# Binder substitutions against alpha-L-glutamate ligase

The target is alpha-L-glutamate ligase from Saprospirales.

Target sequence: MNIIILSRNAALYSTQSLYKAAKERGHYVRVLDHMYCDLKMSNGELEVFYEDEVIGNFDIIIPRIGTTATSYGSAVVRQFQLMGLFSTLDHEALLRTRDKLCSLQILAANGIGVPDTIISNNSYMTPELIDELNSMPMIIKLISGTHGIGVLKADDPVAAETIIETFQRLKQRVLLQEFISEAKGADVRVFIVDNEIVGVMQRQAKEGEFRSNLHRGGHSFVVALSEEEIKVAKKAAKLMGLSVCGVDMLRSKRGPLILEVNASPGLEGIETTTNIDIASKIIQFAERNVKKRGNA

Starting minibinder: GQKEQDEVFEQMGQLITRVFYQLYRGLPVDVDEMDALRDRINRVAAKAPPSDLRMHALARIANQFVADVKPALAQ

Here is the predicted structure of the unmutated complex.
Amino acid sequence: MNIIILSRNAALYSTQSLYKAAKERGHYVRVLDHMYCDLKMSNGELEVFYEDEVIGNFDIIIPRIGTTATSYGSAVVRQFQLMGLFSTLDHEALLRTRDKLCSLQILAANGIGVPDTIISNNSYMTPELIDELNSMPMIIKLISGTHGIGVLKADDPVAAETIIETFQRLKQRVLLQEFISEAKGADVRVFIVDNEIVGVMQRQAKEGEFRSNLHRGGHSFVVALSEEEIKVAKKAAKLMGLSVCGVDMLRSKRGPLILEVNASPGLEGIETTTNIDIASKIIQFAERNVKKRGNA
Amino acid sequence: GQKEQDEVFEQMGQLITRVFYQLYRGLPVDVDEMDALRDRINRVAAKAPPSDLRMHALARIANQFVADVKPALAQ
């Protein structure tokens, strides 16, 4: 089959892992930077140009849309999907999961545990919102922020009020969220491909850091999921409309709480921790879906 | 003084908004400008009494924001 990997940097581990997996399975593969894809709509036809080349004769796209390219990257994915290519990532699912408020609302409304959260749109926060959340310590996040940027922990109400008022003066909207102390700086990354859990790891923050992502000096190891955690992770992926995703959860006294569902999860951490070839599973997922469509 | 504090609050708010827009749109972020503002905020905070909770919170926010943005640019 003919495969496009959409990535801004061909040297990234995830892009290379996918490229190698596709080549080893006998596919023709190109890596295209989605920010250099030009989109044409003319005479009832949709086309994509890449550095003046008309892109044709492809069956599959595998989008690796980083947080810095969500807007235009989703438009590129949409164009290819409307042209009839199979995508491992749906453009609406990408936009849905990158909308922090939307994803939390959908998860909570469908009975999936999330940390207690309050969002206010006014430019002013009051002690009433701190009291309404009724949780200390408290996480204060910028609503417009991407994963990990603009996240602060307040250890007492005075600190929380000060941070919120400072953000108000900065004209930045925030959300207030429960801090799950019993998680002890760890989260669980569940990697899902085609509604199957293909890898699970616990990420442990280094001492003194409350965010557990690996680029902050944490470490990871393989962990097993409970039956409830499996069901919740799969349901979260389905609700977001994601066939390939990373589900981040916290273990709490009241069960699993979903922090985030990631539409373009990195492969390096999970593959190196589990020694599972997840890239090949993604390619096999794409193979299964093109054969279903390509027989028309 | 207060005028200097008002300036850095305004500038930091504008920087946060601009950087998130740039990140969302895939536009370049001026790292030198970001570093310079963080450093100015720290100097202003160093002159503020410990009781000036908002000025010291601004310094904490600025330091963490810059530290968080730089790795995101590498991805």

All structures and binding effects here are inferred by computation, not measured.

## The central contacts of helices 1 and 3

Problem 1. Consider I61→L in helix 3 of the starting binder, where isoleucine rests against target T166 and F167. Does it raise, lower or preserve binding?

Solution. It lowers predicted binding, so the start remains the template, the best design so far. Leucine keeps only F167, and binder R60 loses its contacts, suggesting that side-chain branching matters here.

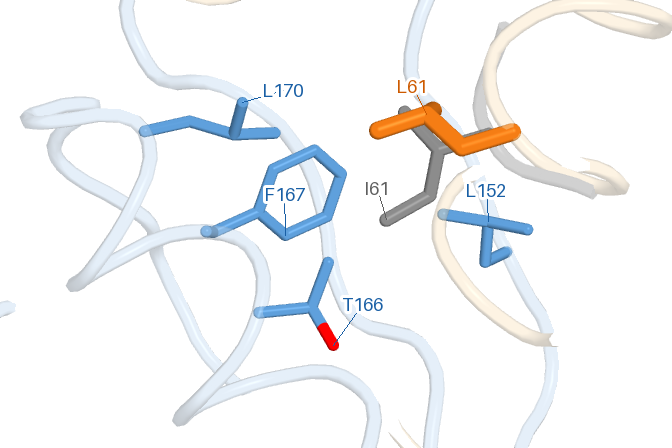
I61→L, with the old side chain gray, the new one orange, and target L152, T166, F167 and L170 blue. The close-ups each come from a single predicted structure, whose polar contacts are dashed; only those that persist from model to model count as bonds in the text.

Problem 2. Does I61→A, at the same site beside target T166 and F167, improve complementarity?

Solution. No, modelled binding worsens greatly. Alanine touches only F167, and binder Q64 loses its hydrogen bond to target V151. A methyl group probably leaves this hydrophobic patch underfilled.

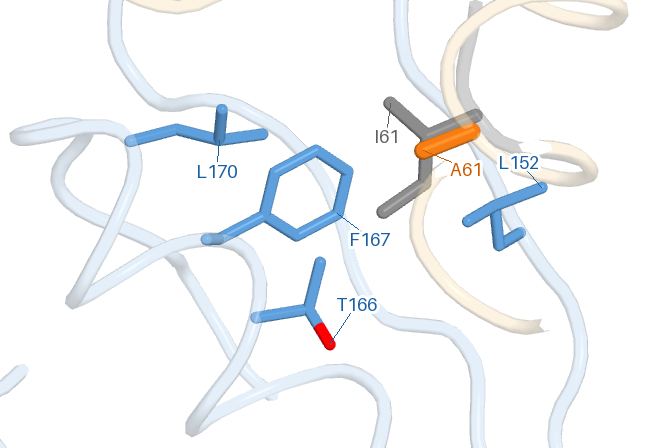
I61→A beside target L152, T166, F167 and L170.

Problem 3. F20 in helix 1 contacts target L142, S144, G145 and I149. Does the F20→L variant hold on as well?

Solution. Yes, it is predicted to hold on even better, and it becomes the template. Leucine keeps only S144 and G145, but binder I61, Q64 and F65 gain packing against target L170, L152 and L142, respectively, although Q64 loses its hydrogen bond. The smaller side chain may let helix 3 settle closer.

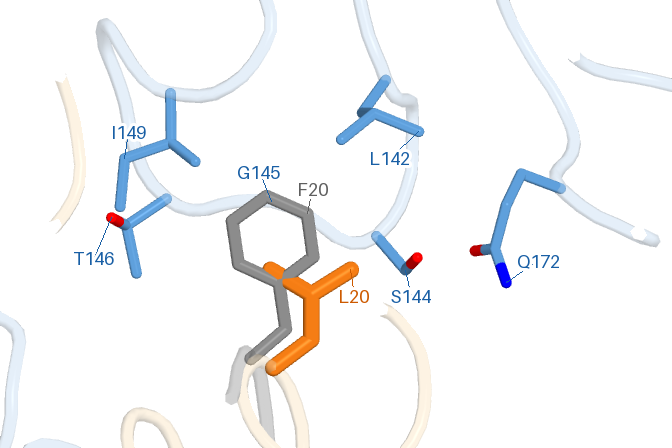
F20→L beside target L142, S144, G145 and I149.

Problem 4. The backbone of G13 in helix 1 hydrogen-bonds to target Q172. Does G13→M make the binder bind better?

Solution. No, computed binding is far worse. The variant cannot be placed reliably on the target, possibly because this close approach leaves no room for methionine.

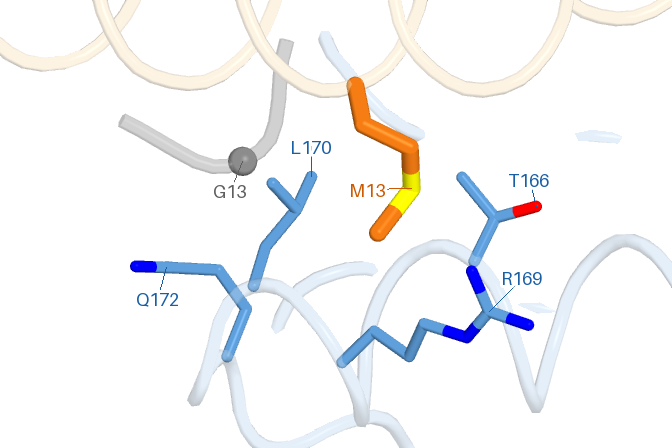
G13→M beside target R169, L170 and Q172.

Problem 5. Consider V69→M in helix 3, where valine touches target I149. Does binding rise, fall or hold steady?

Solution. It holds roughly steady in the prediction, and the template keeps valine. Methionine also touches I149, so its extra length apparently adds little.

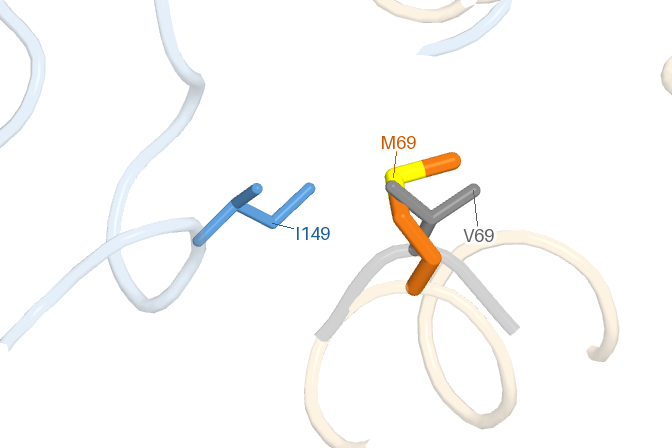
V69→M beside target I149.

Problem 6. With L20 in the template, I61 contacts target L152, T166, F167 and L170. Does I61→L improve the fit in this setting?

Solution. No, predicted binding worsens sharply. Leucine retains F167 and L170 but misses L152 and T166. Hydrophobicity alone seems insufficient without isoleucine's shape.

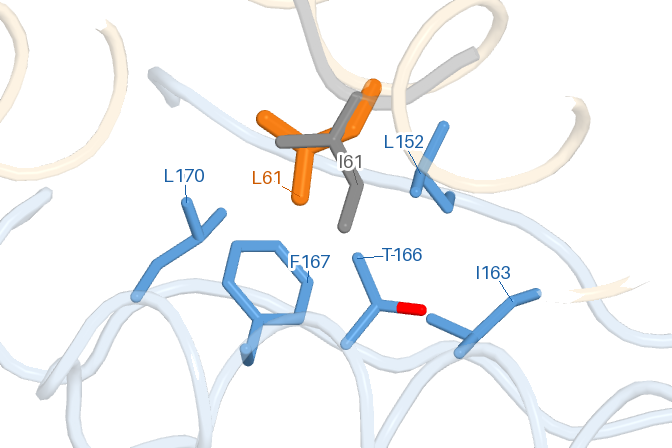
I61→L beside target L152, I163, T166, F167 and L170.

Problem 7. A57 in helix 3 lies against target T166. Does the A57→L variant grip the target as well?

Solution. No, it is expected to grip less well. Leucine adds target T162 and I163, and binder Q64 regains its hydrogen bond. However, binder R60 and Q64 both leave target L152, and R60 loses its bond to the target K153 backbone. The added bulk may displace these neighbours.

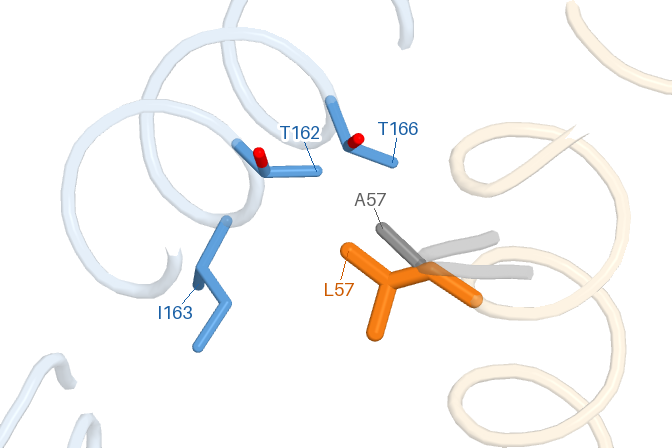
A57→L beside target T162, I163 and T166.

## The flanks and the target's arginines

Problem 8. G26, just past helix 1, forms a backbone-to-backbone hydrogen bond with target T68. Does G26→W strengthen binding?

Solution. No, modelled binding weakens. Tryptophan meets target R8, M35 and T68, but the hydrogen bond disappears. Glycine's small size or flexibility may be what lets the backbones approach.

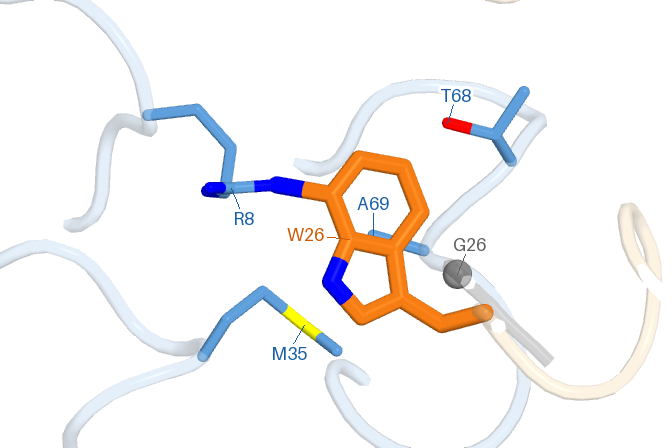
G26→W beside target R8, M35, T68 and A69.

Problem 9. Consider D6→P early in helix 1, where aspartate forms a salt bridge with target R169. Does it raise, lower or preserve binding?

Solution. It roughly preserves predicted binding, and the template is unchanged. Proline only grazes R169, while binder F9 gains contact with target L170. The bridge may be dispensable, or the new packing may offset its loss.

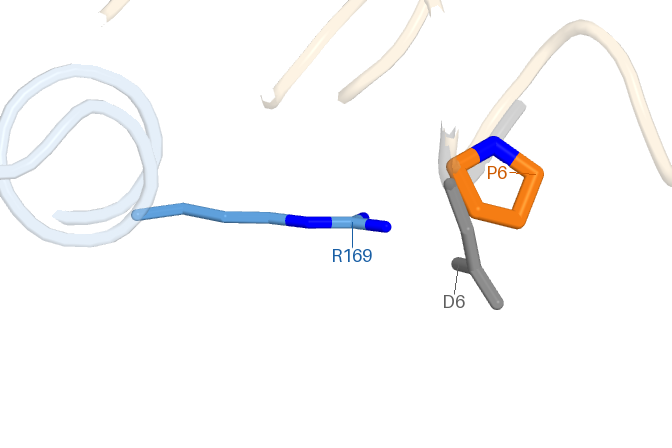
D6→P beside target R169.

Problem 10. Q64 in helix 3 leans on target L152. Does Q64→W improve complementarity?

Solution. No, computed binding becomes much worse. Tryptophan contacts target V151, L152, F210 and R211, but binder R60 and I61 both lose L152. The large ring probably crowds out more useful packing.

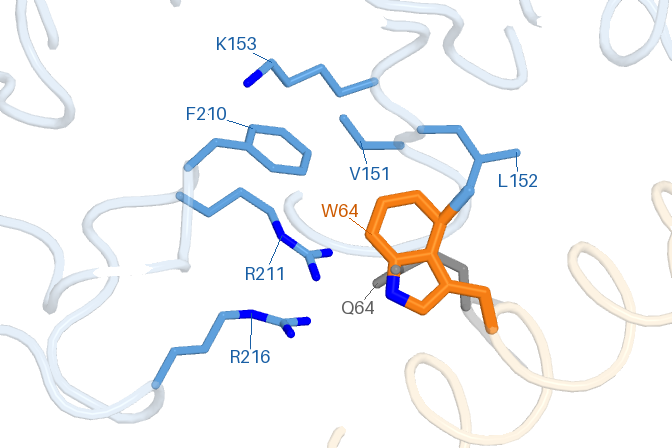
Q64→W beside target V151, L152, F210 and R211.

Problem 11. F9 in helix 1 sits against target T166 and R169. Does the F9→E variant still hold on as well?

Solution. Yes, and better, according to the prediction, so it becomes the template. Glutamate lies along R169 and takes over the salt bridge from binder D6. Binder R54 now packs against R169 too, and binder A57 shifts from target T166 to T162. The acid plausibly eases repulsion between the two arginines.

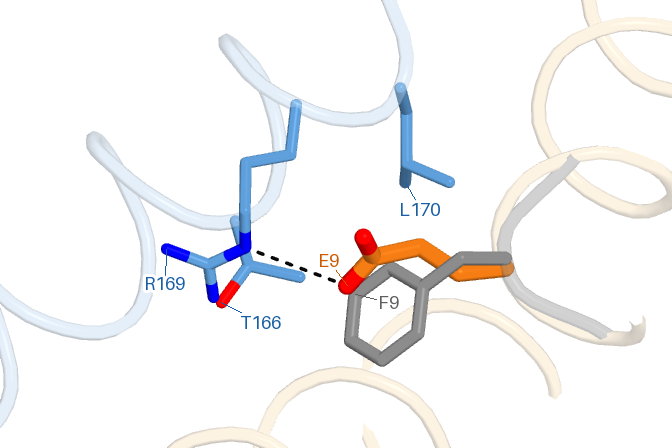
F9→E beside target T166, R169 and L170.

Problem 12. D68 in helix 3 touches target G148 and I149, hydrogen-bonds to the G150 backbone, and forms salt bridges with R211 and R216. Does D68→E make binding stronger?

Solution. No, predicted binding drops. Glutamate keeps I149, G150 and R211 but loses G148 and the R216 bridge, while binder A57 and Q64 also lose packing. The shorter aspartate seems better placed to engage both arginines.

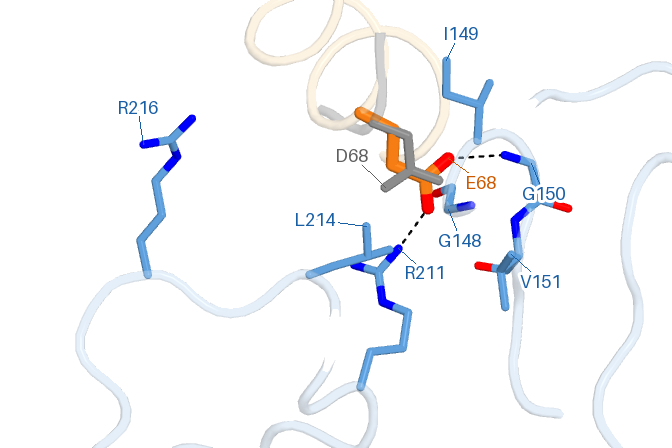
D68→E beside target G148, I149, G150, R211 and R216.

## The C-terminal part of helix 1 and its surroundings

Problem 13. Consider Q22→T in helix 1, where glutamine makes no lasting target contact. Does binding rise, fall or hold steady?

Solution. It falls steeply in the model. Threonine makes no lasting contact either, but the binder shifts. Its I16 and L20 gain packing, while its E9, M12 and G13 lose contacts with target R169, L170 and Q172, respectively. Direct contacts at position 22 do not explain this, though threonine's lower helix propensity might.

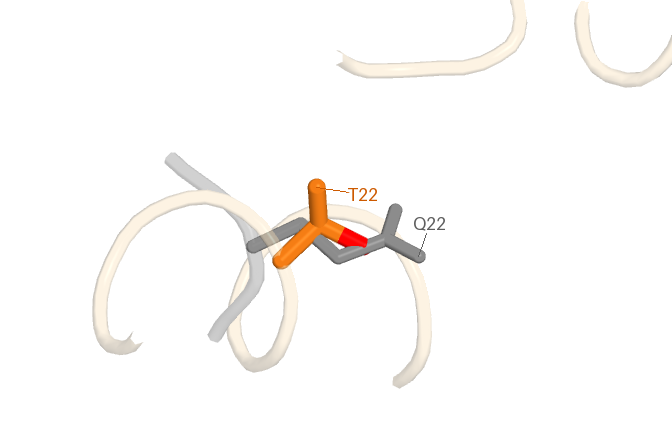
Q22→T, with the old binder laid onto the new pose and no target residue near enough to draw.

Problem 14. F65 in helix 3 rests on target L142 and I149. Does F65→I improve the fit?

Solution. No, expected binding worsens. Isoleucine only brushes target L142, I149 and G150, and new contacts by binder L20 and Q64 apparently fail to compensate. The site probably needs the ring's reach.

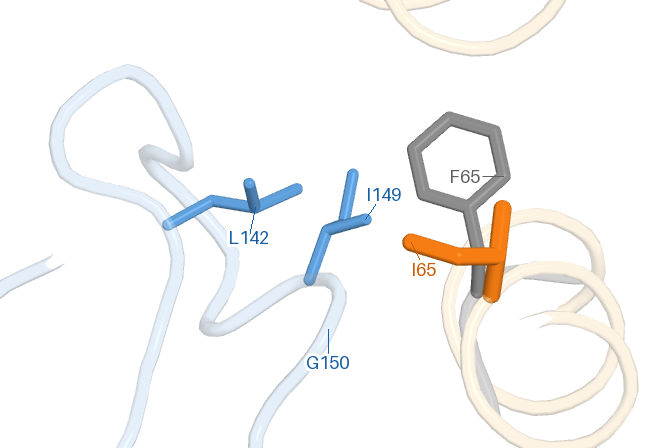
F65→I beside target L142, I149 and G150.

Problem 15. L20 in helix 1 contacts target S144 and G145. Does the L20→A variant hold on as well?

Solution. No, its predicted hold is weaker. Alanine scarcely reaches either residue, and binder Y24 loses packing against target T70, although binder I16 gains target L142. Together with step 3, this suggests that an intermediate size fits best.

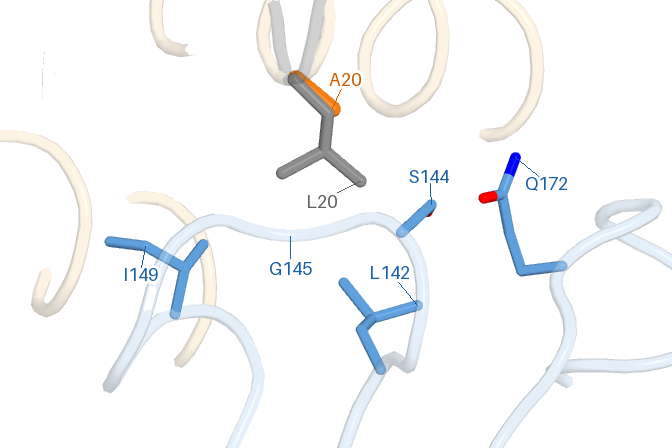
L20→A beside target L142, S144 and G145.

Problem 16. R25, at the end of helix 1, hydrogen-bonds to target S71. Does R25→E make the binder bind better?

Solution. Yes, computed binding goes up, and the substitution joins the template. Glutamate also bonds to S71, while the backbone of binder A72 gains a hydrogen bond to target T67 and binder L20 loses target G145. A subtle reseating may help, but the contacts do not clearly explain the charge preference.

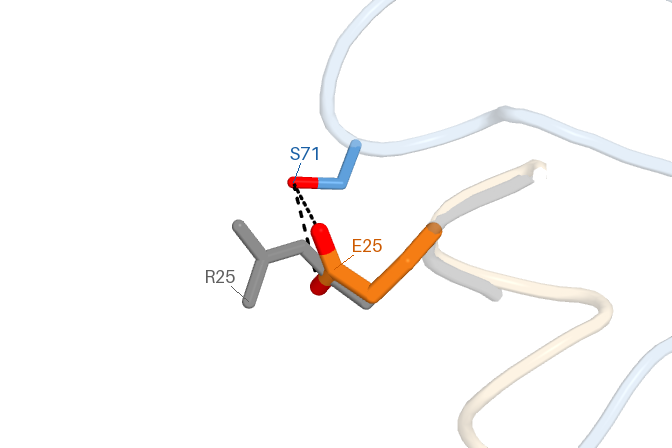
R25→E beside target S71.

Problem 17. Consider G26→I, where the template's glycine now only skims target R8, M35 and A69. Does it raise, lower or preserve binding?

Solution. It lowers predicted binding greatly, and no dependable bound arrangement emerges. As in step 8, the position seems to need glycine's compactness or backbone freedom.

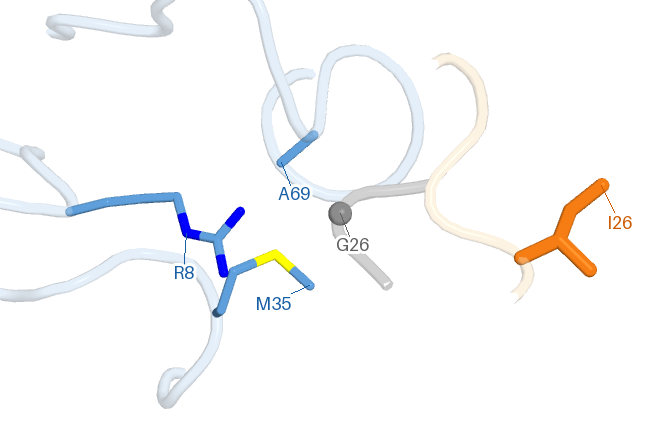
G26→I laid onto the earlier design's pose, beside target R8, M35 and A69.

## The whole interface

The best design in the series carries F9→E, F20→L and R25→E. It is predicted to bind far better than the start, with a confidently modelled interface.

Final sequence: GQKEQDEVEEQMGQLITRVLYQLYEGLPVDVDEMDALRDRINRVAAKAPPSDLRMHALARIANQFVADVKPALAQ

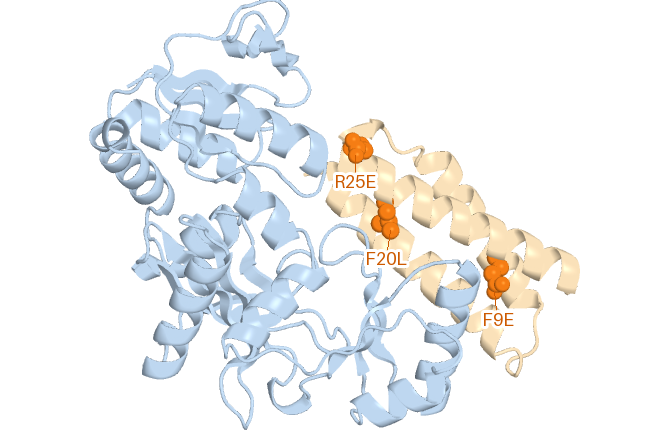
The final complex, with the target pale blue, the binder pale orange and the side chains that differ from the start as orange spheres.

The predictions favor a closely fitted hydrophobic center: isoleucine at binder position 61 against target L152, T166, F167 and L170, phenylalanine at 65 against target L142 and I149, and a medium-sized leucine at 20 beside target S144. Around it they favor acids: glutamate at 9 for target R169, glutamate at 25 for target S71, and the shorter aspartate at 68 for target R211 and R216.

They tolerate proline at binder position 6 and methionine at 69, but favor keeping glycine at 13 and 26 and glutamine at 22. They disfavor added bulk at 57 and 64, where extra contacts come with the loss of neighbouring ones.